# A nanobody interface on a Brassicaceae ubiquitin-like domain

The nanobody covers a largely hydrophobic surface of its target, a ubiquitin-like domain-containing protein from Brassicaceae. The surface spans β-strands and neighbouring loops and includes an acidic side chain. All structures and changes in binding described here are computed, and none has been measured.

Target sequence: MQIIVKNMENRNVSLIVRGSTTIENLKAMIEDSEGVPVQMQRLIFSGKQLQDGHTLSHYSIQSGSYIHLVIRLVGGF

Starting nanobody: QVQLQESGGGLVQAGGSLRLSCAASGSISNAVRLGWYRQAPGKQRELVAHSLLGIYTNYADSVKGRFTISRDNAKNTVYLQMNSLKPEDTAVYYCNAVFQAGEYEYESYWGQGTQVTVSS

Computed backbone of the complex, before any changes:
Amino acid sequence: MQIIVKNMENRNVSLIVRGSTTIENLKAMIEDSEGVPVQMQRLIFSGKQLQDGHTLSHYSIQSGSYIHLVIRLVGGF
Amino acid sequence: QVQLQESGGGLVQAGGSLRLSCAASGSISNAVRLGWYRQAPGKQRELVAHSLLGIYTNYADSVKGRFTISRDNAKNTVYLQMNSLKPEDTAVYYCNAVFQAGEYEYESYWGQGTQVTVSS
């Protein structure tokens, strides 16, 4: 399935994933394409931060779902 | 609103060096991302180098060890030092700055680009 990640340039990045794709693996795919290290990524779907240890299907992420890429602020966010 | 203007591009022989500058019309110290991108004819724009939150720097594999991104916050200027240039580095180079605009929102600004041409 295809999902959309809105990057910090307000550009839509299309990724091919599965419902079984983990949040950790999604962050790794984004690091490869956007150059943002996994530890700096926050992924937001429908106002919720996606947590490691879960799958995309856990969050009901479907084809065409829209995810915001946010980076963590200096100082422990 | 921030305006960005690149300079320092030009024609250079392979093995040579250039330093690109990106002058900002306002403060860059609060930028969450400062970056350099390039676009060669017939190709998509690609990330060359970026600095995230002032603490993480990443480079495209093709430029690692040859290019260095830096900044001078007092001059509101971002630099790209390009050494050991190759013909495949020929492209229009763009400066980018990203600022936080809301909890999940960013404002992104781009320069107009500067041409770098590397001859063999």

Residues are numbered sequentially along each chain, without an antibody numbering scheme. At the start, the binder's CDR2 lies against target G35, V36, P37, M40 and I71 to L73, while CDR3 covers target M8, I44 and V70. CDR1, CDR3 and the framework meet around target E9. Every mutation is in the binder, and each mutant is built on and compared with the running best, initially the starting nanobody.

## Contacts across the CDR loops

Mutant 1 combines L52Y and Y104Q. Binder L52 rests against target V36, M40 and I71, and binder Y104 against target I44 and V70. Predicted affinity falls. The mutant cannot be placed reliably, but tyrosine may crowd the first hydrophobic patch, and polar glutamine may cover the second poorly.

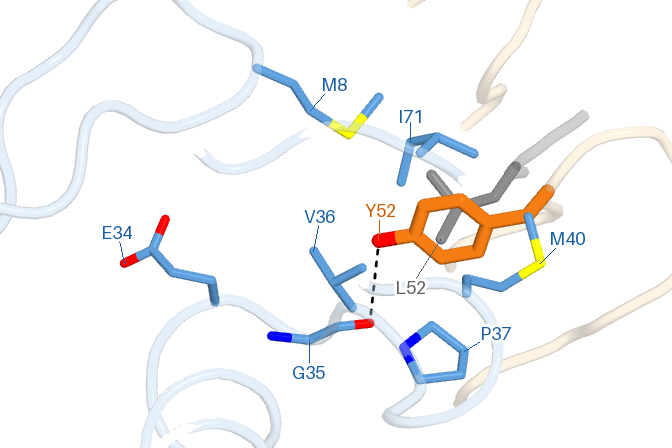
L52Y near target V36, M40 and I71, with the old side chain gray, the new one orange and target residues blue. Each close-up shows one of several predicted models, with close polar atoms joined by dashes; only those that persist from model to model count as bonds in the text.

Mutant 2 carries R33L, L53R and E105G. Binder R33 forms a salt bridge with target E9, binder L53 touches target M40, I71, R72 and L73, and binder E105 has no lasting contact. Predicted affinity falls sharply, and the binding geometry is uncertain. Removing a charge partner and placing a charge on a mostly nonpolar patch are both plausible costs.

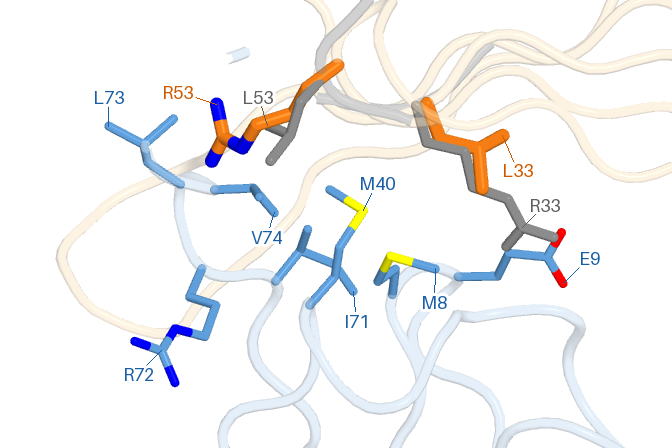
L53R and R33L with target E9, M40, I71, R72 and L73.

In mutant 3, L52V shortens the side chain on target V36, M40 and I71, and Y106N replaces a ring lying on target M8 and V70. That tyrosine also hydrogen-bonds to the backbone of target I71 and, through its own backbone, to target N10. A large fall in predicted affinity follows. No dependable complex emerges, though both replacements may be too short to reach their partners.

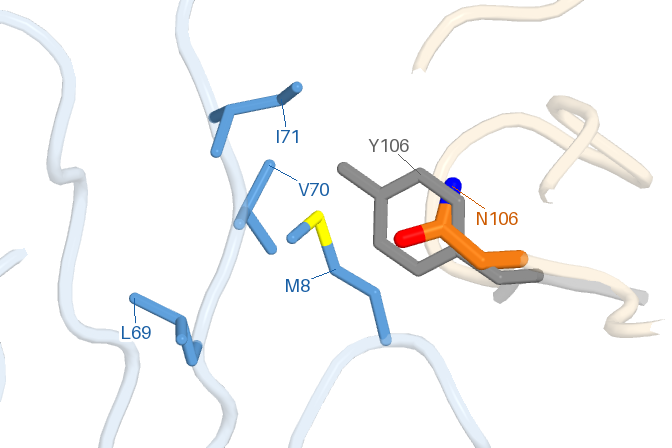
Y106N beside target M8, V70 and I71, with the mutant superimposed on the earlier design's pose.

Mutant 4 introduces R33V, I55E and Y106S, replacing the partner of target E9, an isoleucine without steady contacts, and the tyrosine on target M8 and V70. Predicted affinity falls. The new residues only graze the target: valine at I71, glutamate at M40, R72 and V74, and serine at M8. Binder N58 and Q100 gain contact with target G35 and L73, respectively, while binder H50 and Y104 lose their packing against target G35 and V70. The gains probably cannot offset the missing salt bridge and ring.

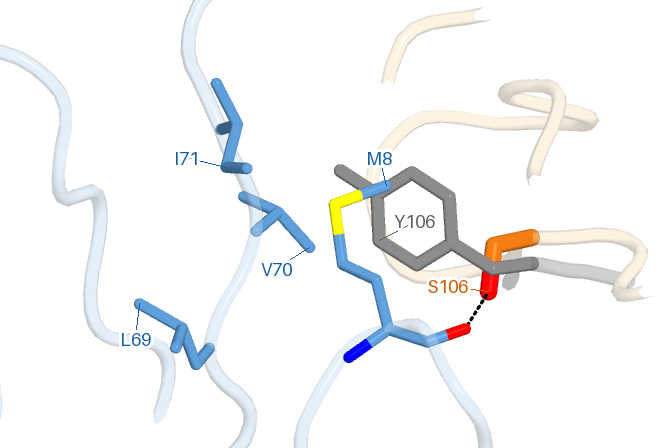
Y106S with target M8, L69, V70 and I71.

Mutant 5 pairs H50Y with S108Y. Binder H50 touches target G35 and hydrogen-bonds to its backbone, while binder S108 lies against target E9. Predicted affinity falls steeply, leaving no trustworthy pose. Either tyrosine may be too bulky so close to the target's loops.

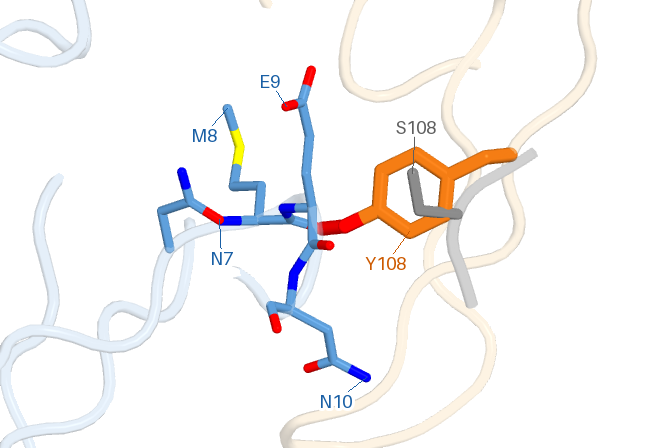
S108Y alongside target N7, M8, E9 and N10.

In mutant 6, V32I enlarges a residue that brushes target I71, and Y106F removes the hydroxyl that bonds to the backbone of that same target residue. The result is a fall in predicted affinity. The new contacts are unresolved, so the missing hydrogen bond is only a candidate explanation.

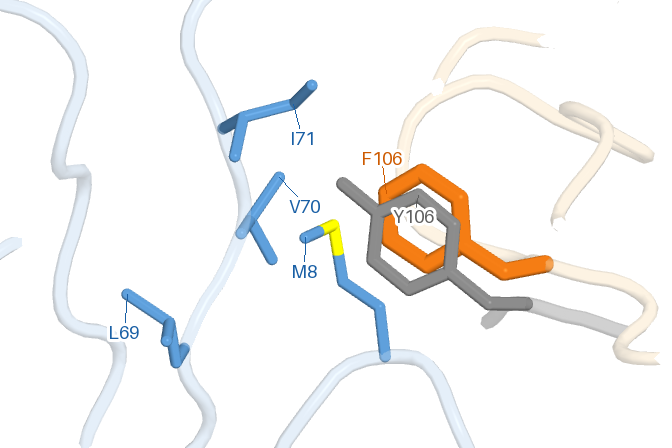
Y106F next to target M8, V70 and I71.

Mutant 7 joins V32G, at that light contact with target I71, to Y56F, at a ring resting on target P37 and M40. Predicted affinity falls markedly, and the binder's placement is unclear. Glycine may loosen CDR1. The earlier contacts do not explain why the hydroxyl of binder Y56 would matter.

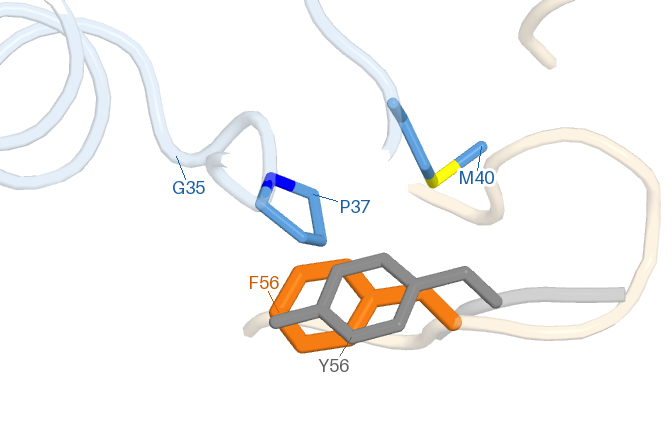
Y56F near target G35, P37 and M40.

## CDR2 and the rim of the interface

Mutant 8 carries L52I, Y56H and Q100E. The original leucine meets target V36, M40 and I71, the tyrosine meets target P37 and M40, and the glutamine has no consistent partner. Predicted affinity falls. Binder H56 keeps the tyrosine's partners and E100 stays free, but binder I52 misses target I71 and binder W110 leaves target E9. The lost packing may outweigh new contacts from binder R33 to target M8 and binder Y104 to target H68, along with a salt bridge from binder E105 to target K6.

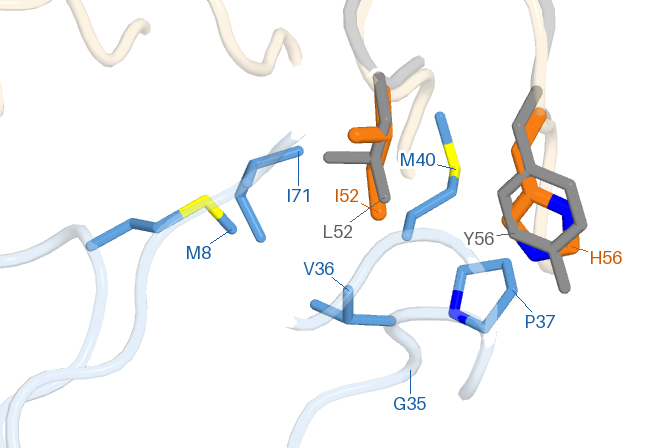
L52I and Y56H with target V36, P37, M40 and I71.

Mutant 9 combines I55V, N58G and N96L. Binder I55 makes no stable contact, while binder N58 and N96 skim target G35 and E9, respectively. Predicted affinity rises, and all three mutations enter the running best. Binder V55 now rests on target L73, binder L96 on target E9 and binder R33 on target M8, while the glycine has no steady contact. Added packing probably helps, although no single mutation can be credited.

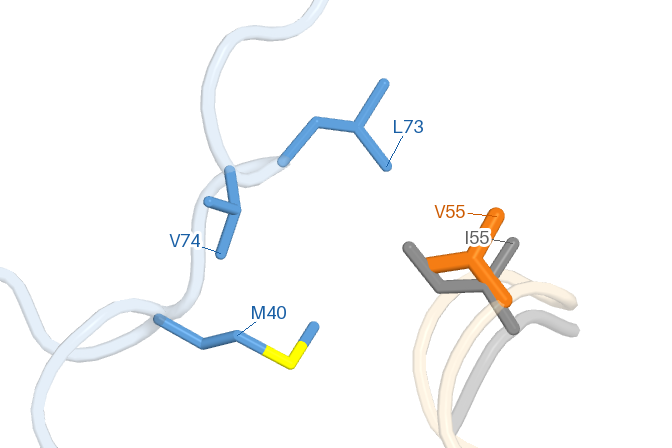
I55V beside target M40, L73 and V74.

## The aromatic contacts and target E9

Mutant 10 changes three tyrosines: Y56Q on target P37 and M40, Y104F on target I44 and V70, and Y106W on target M8 and V70. Predicted affinity falls by a wide margin. Without a reliable structure the cause is uncertain, but glutamine gives up a ring, and tryptophan may not reproduce the hydrogen bond to target I71.

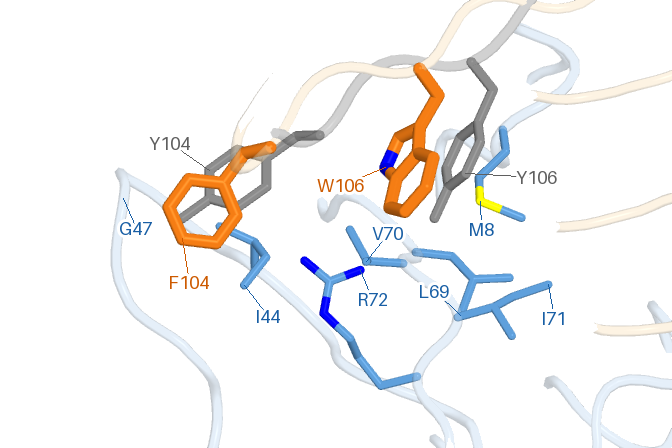
Y106W and Y104F with target M8, I44, V70 and I71.

Mutant 11 pairs R33H with Y56Q. In the running best, binder R33 touches target M8, bridges to target E9 and hydrogen-bonds to the backbone of target E34, while binder Y56 covers target P37 and M40. There is a steep fall in predicted affinity, with no well-defined complex. Histidine, shorter and mostly neutral, probably cannot sustain the salt bridge, and losing the tyrosine ring may add to the cost.

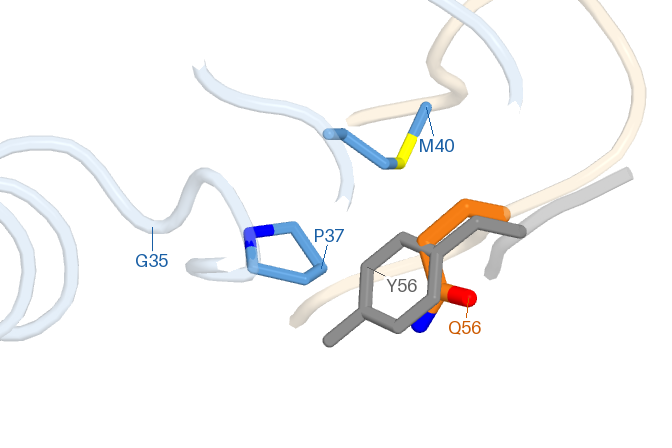
Y56Q next to target G35, P37 and M40.

Mutant 12 makes R33K, at the contact with target M8, E9 and E34, and Y104I, at the contact with target I44 and V70. Predicted affinity rises sharply, and both mutations are carried forward. Binder K33 keeps the salt bridge and the packing on target M8, though not the bond to target E34. Binder I104 retains the tyrosine's partners and adds target H68. Elsewhere, binder V32 gains target M8, and binder Y37 loses its hydrogen bond to target E9. A compact, branched side chain may fit the strands better while lysine preserves the charge pair, but the two effects are not separated.

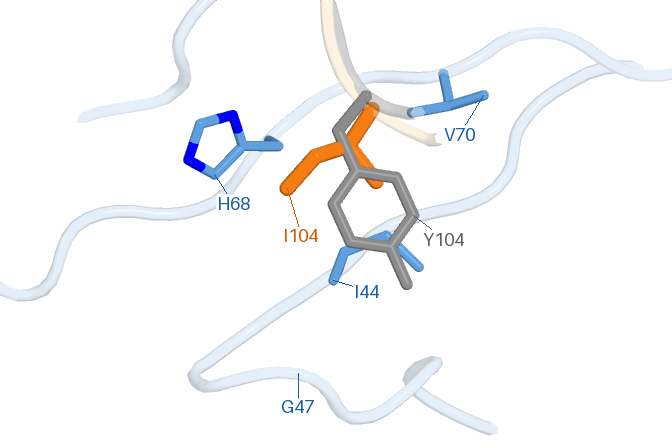
Y104I among target I44, G47, H68 and V70.

## Around target M40, I71 and E9

Mutant 13 introduces L53I, L96D and Y106F. Binder L53 spans target M40 and I71 to L73, binder L96 touches target E9, and binder Y106 bonds to the backbone of target I71. Predicted affinity falls. Binder I53 loses target R72, binder D96 puts a negative charge near target E9, and binder F106 keeps its packing but lacks the bond to target I71. Target E9 gains contacts with binder K33, Y37 and V98, whereas target M8 loses binder V32 and K33, and target L73 loses binder V55. Charge repulsion and the lost contacts may both contribute.

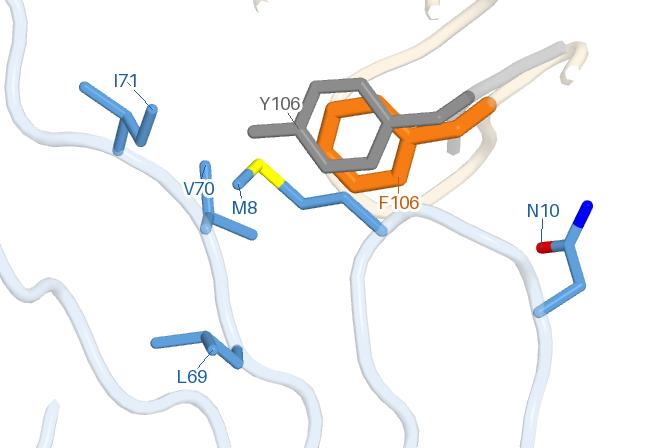
Y106F with target M8, N10, V70 and I71.

Mutant 14 combines L53V, at the leucine spanning target M40 and I71 to L73, with Y106F, at the tyrosine bonded to target I71. Again predicted affinity falls. Binder V53 reaches only target I71, and the phenylalanine lacks the side-chain hydrogen bond. Binder V32 and V55 also leave target M8 and L73, respectively. Both leucine's reach and tyrosine's hydroxyl may be useful here.

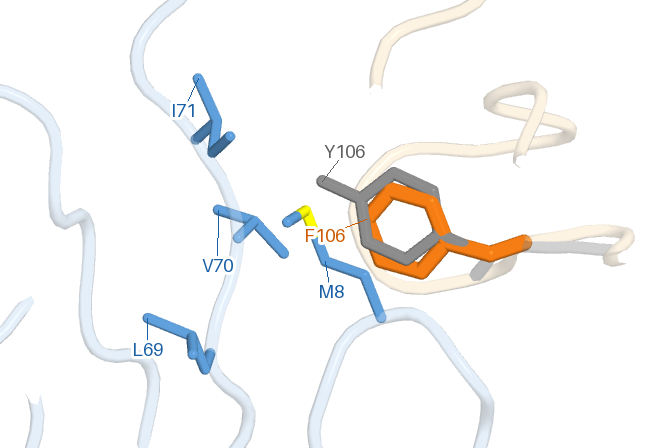
Y106F alongside target M8, L69, V70 and I71.

Mutant 15 carries K33L, L52I and Y106Q. These replace the partner of target E9, the leucine on target V36, M40 and I71, and the ring on target M8 and V70. Predicted affinity falls substantially. Binder L33 still touches target M8 but forms no salt bridge, and binder I52 keeps the leucine's partners. Binder Q106 lies on target V70 and I71 and bonds to the latter's backbone, yet loses target M8 and N10. Binder V32 shifts from target M8 to I71 and L73, while binder L53 and V55 lose target R72 and L73, respectively. Weakened contact with target M8 to N10 is a likely cause.

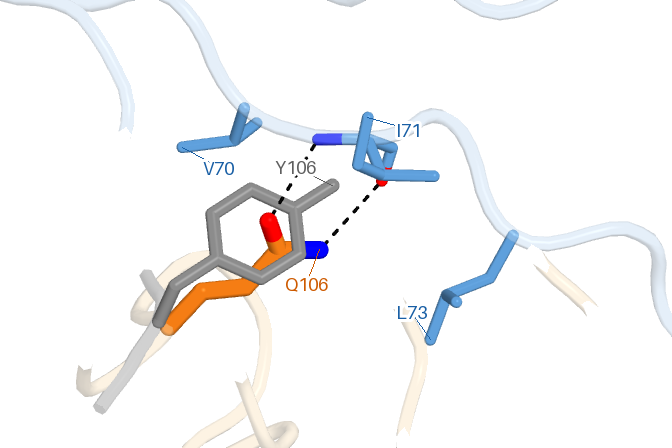
Y106Q near target V70, I71 and L73, with the old binder superimposed on the new pose.

Mutant 16 pairs L53I, facing target M40 and I71 to L73, with Y56I, facing target P37 and M40. The fall in predicted affinity is large. Binder I56 retains the tyrosine's partners, but binder I53 touches only target M40 and V74. Binder V55 loses target L73, and binder I104 loses target I44. Branching close to the backbone may change how CDR2 sits, even though both new residues are hydrophobic.

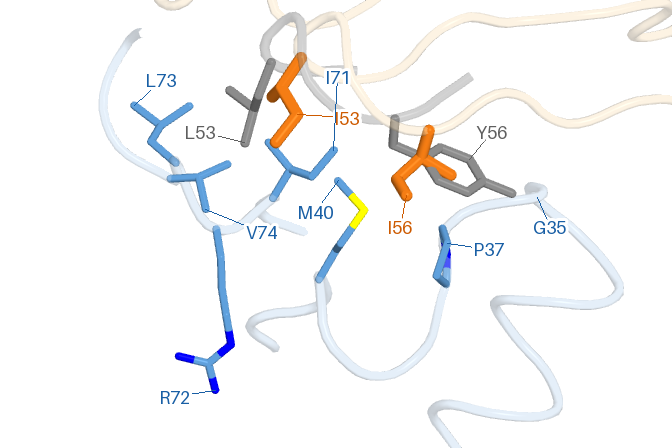
L53I and Y56I with target P37, M40, I71, L73 and V74.

Mutant 17 makes L52M, L96G and S108F. Binder L52 sits on target V36, M40 and I71, binder L96 rests on target E9, and binder S108 grazes target M8 and E9. Predicted affinity falls. Methionine keeps the leucine's partners, while glycine makes no lasting contact. Binder F108 and Y37 now lie against target E9, the latter with a hydrogen bond, and binder V32 loses target M8. The new contacts may not make up for removing the side chain of binder L96.

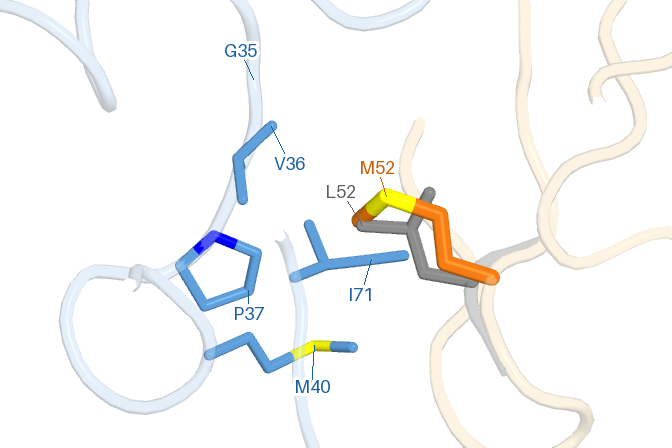
L52M beside target V36, M40 and I71.

## The whole interface

The overall best is mutant 12, which carries R33K, I55V, N58G, N96L and Y104I. Its predicted affinity is far above that of the starting nanobody, and its interface is modelled with confidence.

Final nanobody: QVQLQESGGGLVQAGGSLRLSCAASGSISNAVKLGWYRQAPGKQRELVAHSLLGVYTGYADSVKGRFTISRDNAKNTVYLQMNSLKPEDTAVYYCLAVFQAGEIEYESYWGQGTQVTVSS

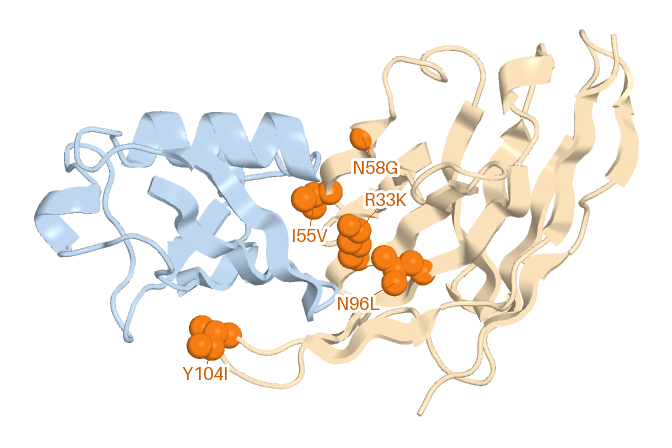
The final complex, with the target pale blue, the binder pale orange and side chains that differ from the start as orange spheres.

Every mutant combines mutations, so preferences at single positions remain inferences. The predictions favor broad hydrophobic coverage together with a positive charge for target E9, supplied by lysine at binder position 33. In CDR2, they favor H50 against the backbone of target G35, leucines at 52 and 53 over target M40 and I71, and Y56 over target P37. In CDR3, they favor the compact I104 on target I44, H68 and V70, and Y106, whose ring covers target M8 and V70 while its hydroxyl bonds to the backbone of target I71. Binder V55 and L96 extend the packing to target L73 and E9.

The predictions argue against removing the charge at binder position 33, placing an acid near target E9, or adding bulky rings at binder positions 50 and 108. They also disfavor replacing binder L52, L53, Y56 or Y106, since predicted affinity falls in every mutant that changes one of them, even conservatively.